Researcher: The target is outer membrane protein X from Gammaproteobacteria, and the design is a 64-residue minibinder.

Target sequence: MKKVSLGMLVAATLMSSGAMAESNTLSLGYAQSDVEGFKDIRGVNLQYRYELDSPLSVLGSFTYISGDDDQDYYVASDAVHNSIDVKYYSLMVGPAYRLNEYVSLYALGGIAHTKADVDTTWVNAGDYYVGRDSLSEKSTDFAWGAGVQFNPTEELAINVGYEGTNVDIAGSRSINGFNVGVGYRF

Starting binder: EEEFKYDPNNPKSEELKTKLASYVALYFSKNGKSPEEAAKVLEEFFKKGKNEIYYFDGKKFVKR

Predicted structure:
Amino acid sequence: MKKVSLGMLVAATLMSSGAMAESNTLSLGYAQSDVEGFKDIRGVNLQYRYELDSPLSVLGSFTYISGDDDQDYYVASDAVHNSIDVKYYSLMVGPAYRLNEYVSLYALGGIAHTKADVDTTWVNAGDYYVGRDSLSEKSTDFAWGAGVQFNPTEELAINVGYEGTNVDIAGSRSINGFNVGVGYRF
Amino acid sequence: EEEFKYDPNNPKSEELKTKLASYVALYFSKNGKSPEEAAKVLEEFFKKGKNEIYYFDGKKFVKR
């Protein structure tokens, strides 16, 4: 048997096996969340879906988003600068259900970790003093999500999703956001 | 409930300025308060709070 013919036969066998029982979808997207009492934070979402010969499958999601803000003001004649940084991470997993060849729904649960850092610089007027300090608050909480995956073709995925959590950072705050991504199904 | 005491005659007490500014900044973000409101609260504390013990309730400094 010629080398090329055997290689094509092996490739066809592997592709047939995948088509019979298995597909994988890897998606990368944009994520944006609203943190109660803060600016919108933005970042990326990564999703992986494992399908077998069943309408029910498993989907995992990882989100990293961040945002920062600066404040400048005077306390009497003293100058104050605050740098506020928020970072958000989530890792979730859950079922996905294929409605037809074009549309699937999914629901997710997992954890989110949120960190807020404040760095402050204070400069006294008249008598030059420069103070610096930092404050760090963290929260790890249950997160949930839901969304839709569209397959305009067998190999293309478009994901639209939502995720939310509640954190305890200087009081109880909600964090809610969406993601939109594009993936490859193989 | 951290307590704060400002002594203008003690150089270490100046470190409280940055600590309180970061503290107020974080708590005021929750309530949508402006930097101008934070500046007013801090100014009032350092003007009136000399050598007395205060704590921050999330909105203002309250004498012990």

Where does the binder sit?

Modeller: Across a face formed mostly by beta strands. Its first helix runs past target W122, L135 and A170, and its second lies against target Y73 and V75. Every structure and binding outcome here is computed, not measured.

Researcher: For the first round, sort A38I/A39Q/F46L as stronger, weaker or unchanged.

Modeller: Predicted weaker. In the second helix, binder A38 grazes target Y73, A39 rests on that ring, and F46 meets target W122. The variant cannot be placed reliably. Enlarging the alanines may crowd the tyrosine, but shrinking F46 could also matter.

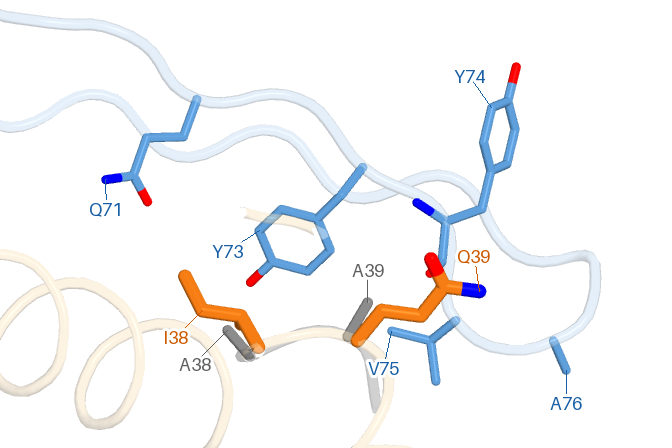
A38I/A39Q near target Y73 and V75, with old side chains gray, new ones orange and target residues blue. These views use one predicted model apiece and draw its polar contacts as dashes; a bond that most other predictions lack is treated as absent in the text.

Researcher: Does A39F/L42F improve on the current lead, still the starting design?

Modeller: No, predicted binding declines. Binder A39 and L42 both lean on target Y73, with L42 also reaching V75. No dependable arrangement emerges, perhaps because the added rings lack room there.

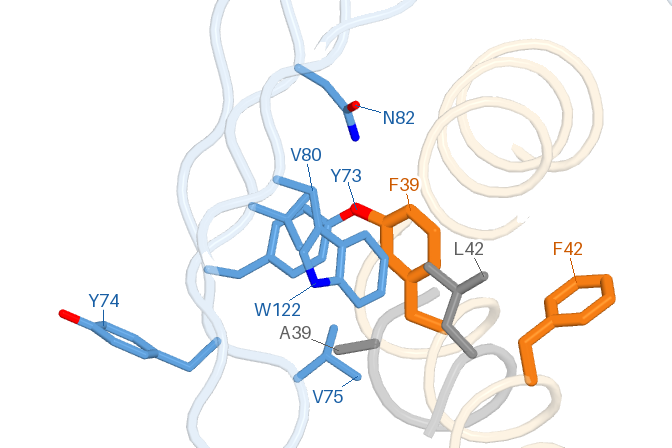
A39F/L42F beside target Y73, V75 and W122.

Researcher: Tell me if K19L/A39Y compromises binding.

Modeller: Yes, it is predicted to. Binder K19, in the first helix, only brushes target D133, while A39 sits against target Y73. The variant's placement is uncertain. Crowding at 39 would fit all three rounds, although none isolates it.

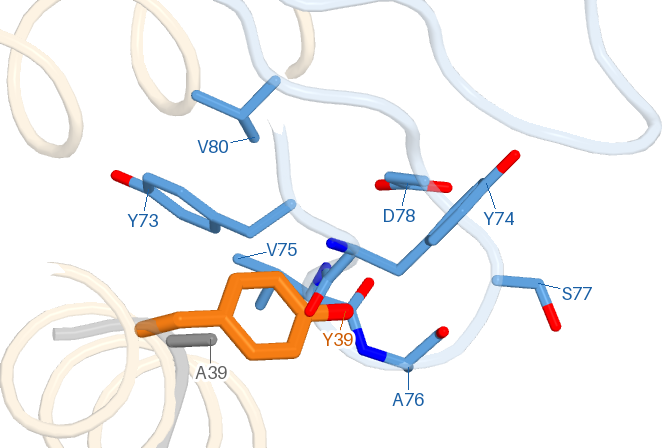
A39Y near target Y73 and V75, with the variant overlaid on the earlier design's pose.

Researcher: Is Y27R/L42K worth it?

Modeller: Probably not; binding is predicted to fall. Binder Y27 contacts target A170, and L42 covers target Y73 and V75. Positive charges plausibly suit these largely nonpolar spots poorly, though there is no trustworthy pose to inspect.

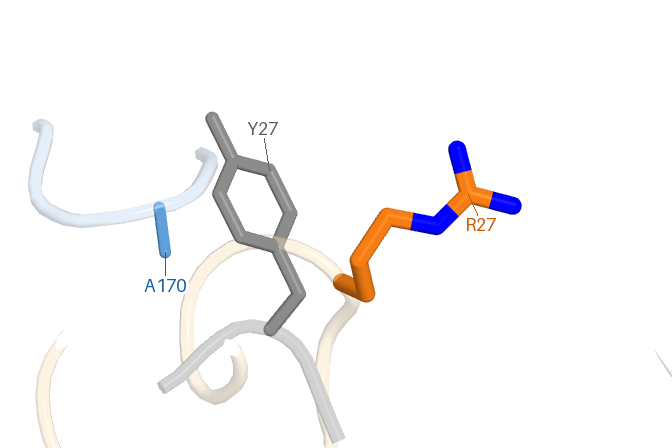
Y27R near target A170, with the variant overlaid on the earlier design's pose.

Researcher: Could E14L/Y27D boost affinity?

Modeller: No, predicted binding stays about level. In the first helix, position 14 trades a hydrogen bond to target N124 for nonpolar contact around W122 and Y129, while binder D27 nearly loses target A170. Gains and losses may cancel.

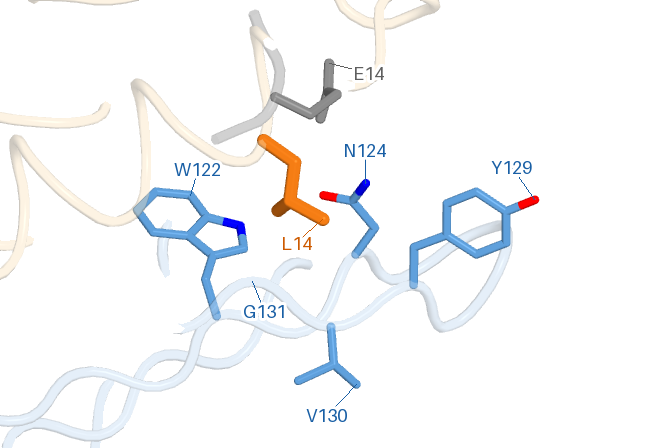
E14L among target W122, N124 and Y129.

Researcher: What happens to binding with K17Y/T18S?

Modeller: It is expected to go down. Binder K17 forms a salt bridge with target D78, hydrogen-bonds to N124 and lies along W122. Binder T18 nestles against target T120 and W122. The variant has no convincing placement; losing the lysine's charge or the threonine's methyl could be responsible.

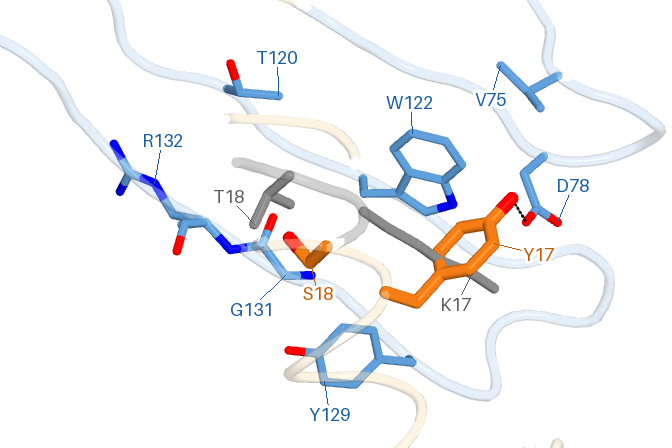
K17Y/T18S near target D78, T120 and W122.

Researcher: Is K30L stronger, weaker or no different?

Modeller: Far stronger in the prediction, and it replaces the start as the current lead. At the end of the first helix, binder K30 forms a salt bridge with target E36 but also lies against positively charged R173. Leucine instead reaches target F38, I169 and A170, while its backbone hydrogen-bonds to R173. Covering that hydrophobic patch apparently outweighs the lost salt bridge.

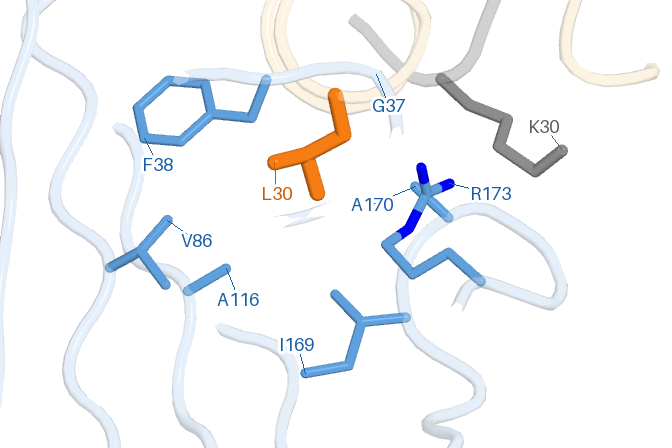
K30L among target F38, I169, A170 and R173.

Researcher: Compared with the current lead, does S22W/L26W/L42F bind better?

Modeller: No, predicted binding declines sharply. Binder S22 hydrogen-bonds to target D133, L26 rests on target V118 and L135, and L42 on target Y73 and V75. Three bulky rings may hold the helices off the sheet, but the model finds no reliable fit to confirm that.

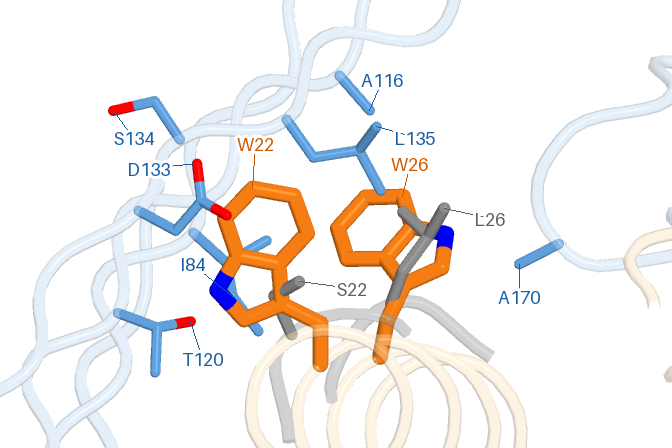
S22W/L26W near target D133, L135 and A170.

Researcher: Does T18V/S22V compromise binding?

Modeller: It doesn't; it strengthens predicted binding, and both substitutions are kept. Binder V18 retains threonine's neighbours, including target T120 and W122. Binder V22 gives up the hydrogen bond to target D133 but extends to V118, T120 and S134. Compact nonpolar groups seem to suit this stretch better than hydroxyls, though neither change is isolated.

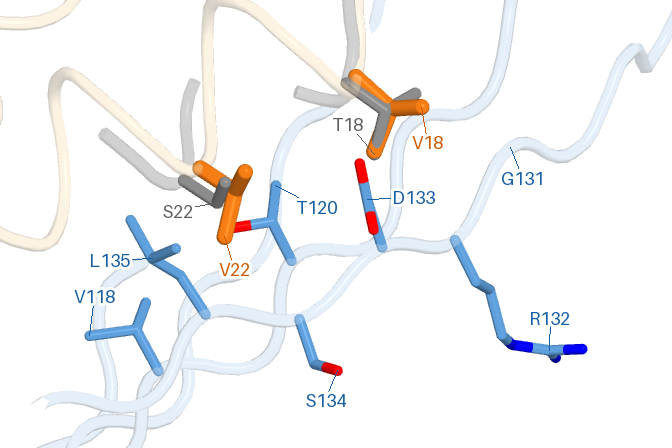
T18V/S22V against target V118, T120, D133 and L135.

Researcher: Is L30V worth making?

Modeller: Probably not; a drop in binding is predicted. Binder V30 keeps the backbone hydrogen bond to target R173 but loses F38 and A170. Valine appears too short, so reach seems to matter alongside hydrophobicity.

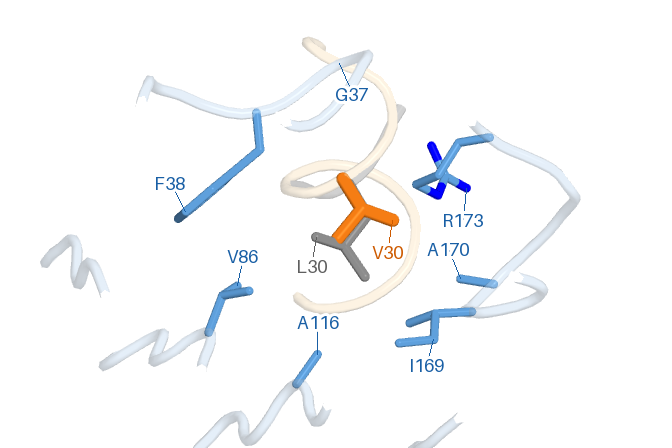
L30V near target F38, A170 and R173.

Researcher: Could Y27V raise affinity?

Modeller: No, it is expected to reduce it. The binder's tyrosine lies against target A170, which valine scarcely reaches, suggesting the ring usefully spans the gap to that loop. Farther away, binder E14 also loses its hydrogen bond to target N124.

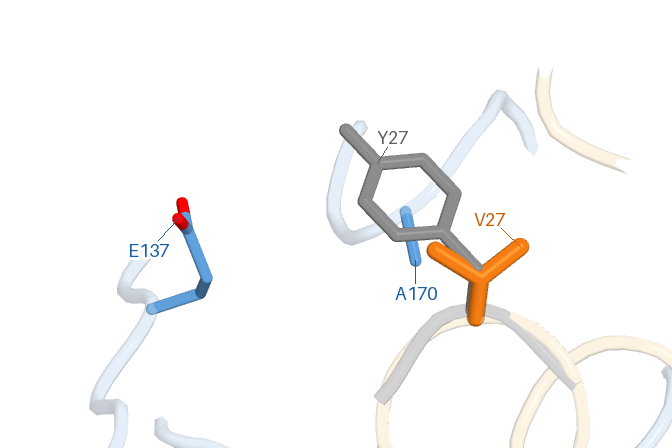
Y27V beside target E137 and A170.

Researcher: What happens with N31A/L42W?

Modeller: Predicted binding goes down steeply. In the binder's loop, N31 hydrogen-bonds to the backbone of target A170, which alanine's side chain cannot do. Binder W42 gains a hydrogen bond to target Y73 and contact with W122, yet binder V18 loses target T120 and L30 loses target A170. The large ring may disturb the wider fit, or the missing loop bond may be to blame.

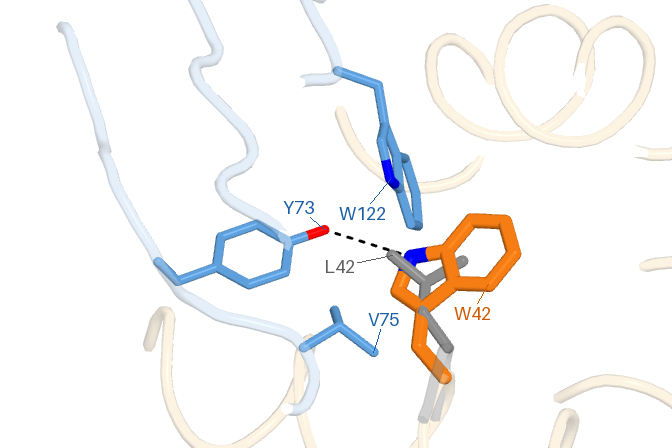
L42W among target Y73, V75 and W122.

Researcher: Sort Y23K/L26F: stronger, weaker or unchanged?

Modeller: Predicted stronger, and both join the current lead. In the first helix, F26 keeps leucine's contacts with target V118, L135 and E137 and adds A116, S136, I169 and A170. Binder K23 largely gives up tyrosine's contact with target L135. The phenyl ring bridging sheet and loop is a plausible explanation, but the pair is not separated.

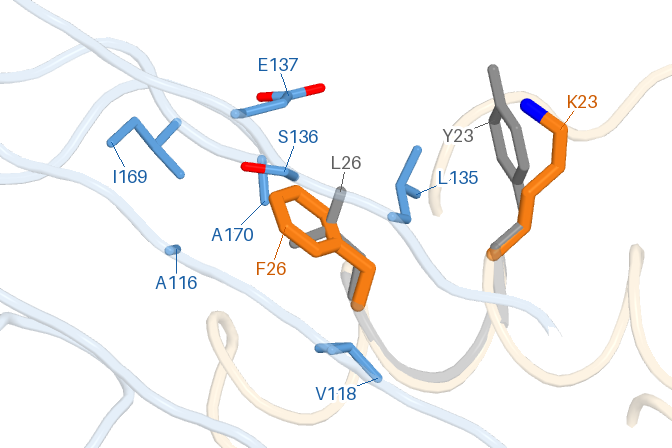
Y23K/L26F near target V118, L135, I169 and A170.

Researcher: Does S13A/L16V/A38S improve on that?

Modeller: No, computed binding is on a par, so these are not kept. Binder positions 13 and 16 make no lasting target contact before or after. S38 touches target Y73 as alanine does, consistent with their similar size.

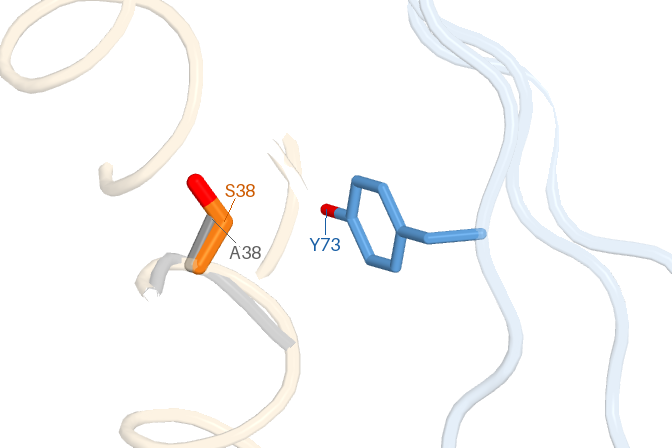
A38S beside target Y73.

Researcher: Tell me if E14D/F46I compromises binding.

Modeller: Yes, modelled binding is compromised. Binder D14 keeps the hydrogen bond to target N124 and gains Y129, but approaches the like-charged D127. Binder I46 still meets target W122, without an aromatic ring. Either repulsion or poorer packing could account for the loss.

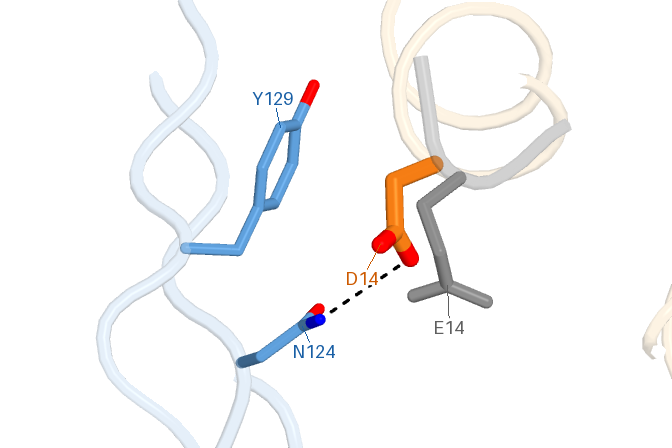
E14D near target N124 and Y129.

Researcher: And E14D/A38S/K48Y, worth it?

Modeller: Probably, yes. A gain is predicted, and all three are carried forward. Binder D14 exchanges the bond to target N124 for packing and a backbone hydrogen bond with Y129. Binder S38 stays on target Y73, and position 48, in the second helix, has no persistent contact either way. Since E14D also appears in a losing round and A38S in a level one, the contacts leave the gain unexplained.

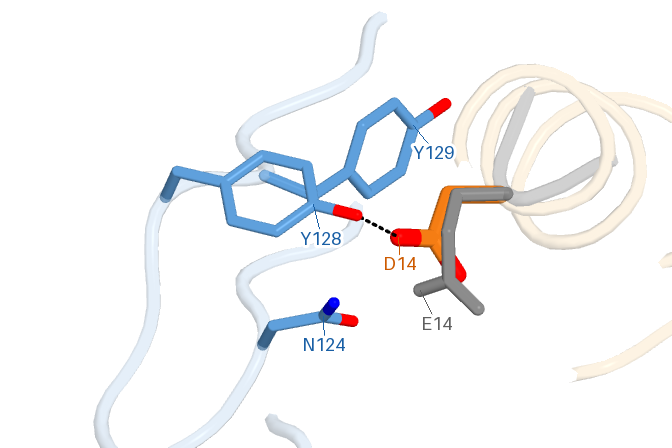
E14D near target N124, Y128 and Y129.

Researcher: Could V18M/L42Y boost binding?

Modeller: No, a large reduction is predicted. Binder M18 loses target D133, while Y42 adds target W122 to leucine's contacts. Elsewhere, binder V22 slips off target V118, F26 off target I169, and D14 loses its bond to target Y129. Extra bulk near the target's tryptophan may displace the first helix.

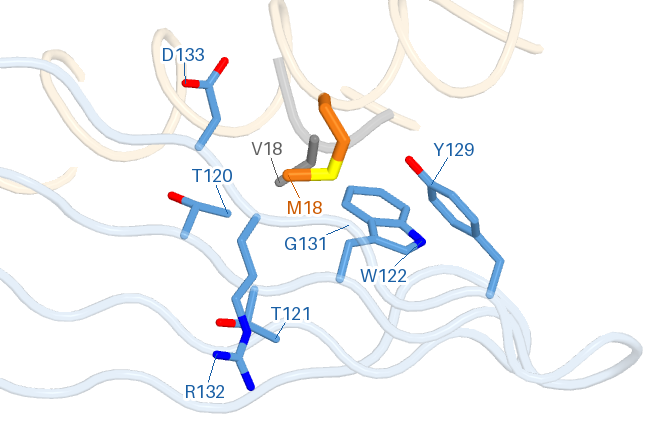
V18M among target T120, W122 and D133.

Researcher: What happens to binding with D14I/V22M?

Modeller: It is expected to stay put, so the current lead stands. Binder I14 trades the backbone bond to target Y129 for broader contact, including W122 and N124. Binder M22 loses target V118, and F26 loses target A116 and S136. These shifts may offset each other.

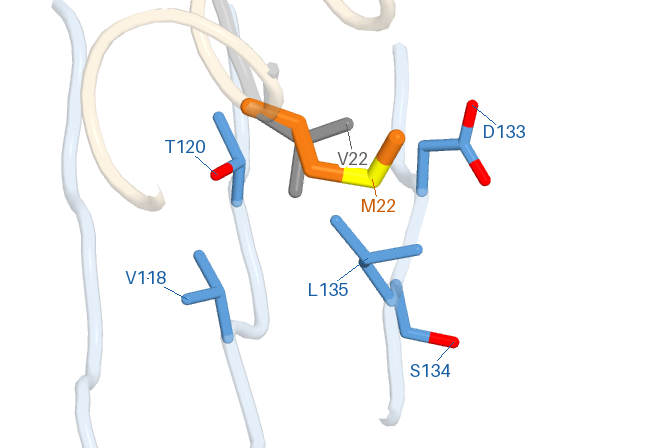
V22M near target V118, T120 and L135.

Researcher: Which design is best overall?

Modeller: The one carrying E14D/T18V/S22V/Y23K/L26F/K30L/A38S/K48Y. It is predicted to bind far better than the start, with a confidently modelled interface.

Final binder: EEEFKYDPNNPKSDELKVKLAVKVAFYFSLNGKSPEESAKVLEEFFKYGKNEIYYFDGKKFVKR

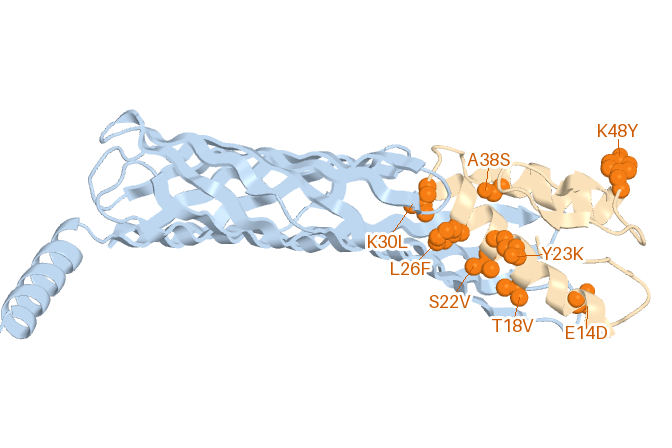
The final complex, with the target pale blue, the binder pale orange and side chains that differ from the start as orange spheres.

Researcher: So what does this target want from a binder?

Modeller: The predictions favor a nonpolar face on the first helix, sized to fit. The clearest case is leucine at binder position 30, reaching target F38 and A170. Compact valines at 18 and 22 suit the strands around target T120, phenylalanine at 26 spans target L135 to I169, and tyrosine at 27 reaches target A170. Position 14 appears to accept acidic or hydrophobic side chains.

The favored designs retain binder K17 paired with target D78, N31 bonded to the backbone of target A170, and F46 against target W122. Over target Y73, they keep small residues at binder 38 and 39 and leucine at 42.

The predictions argue against shortening binder 27 or 30 to valine. With less certainty, because those substitutions come in combinations, they also disfavor enlarging 39, placing a ring or positive charge at 42, and putting tryptophans at 22 and 26.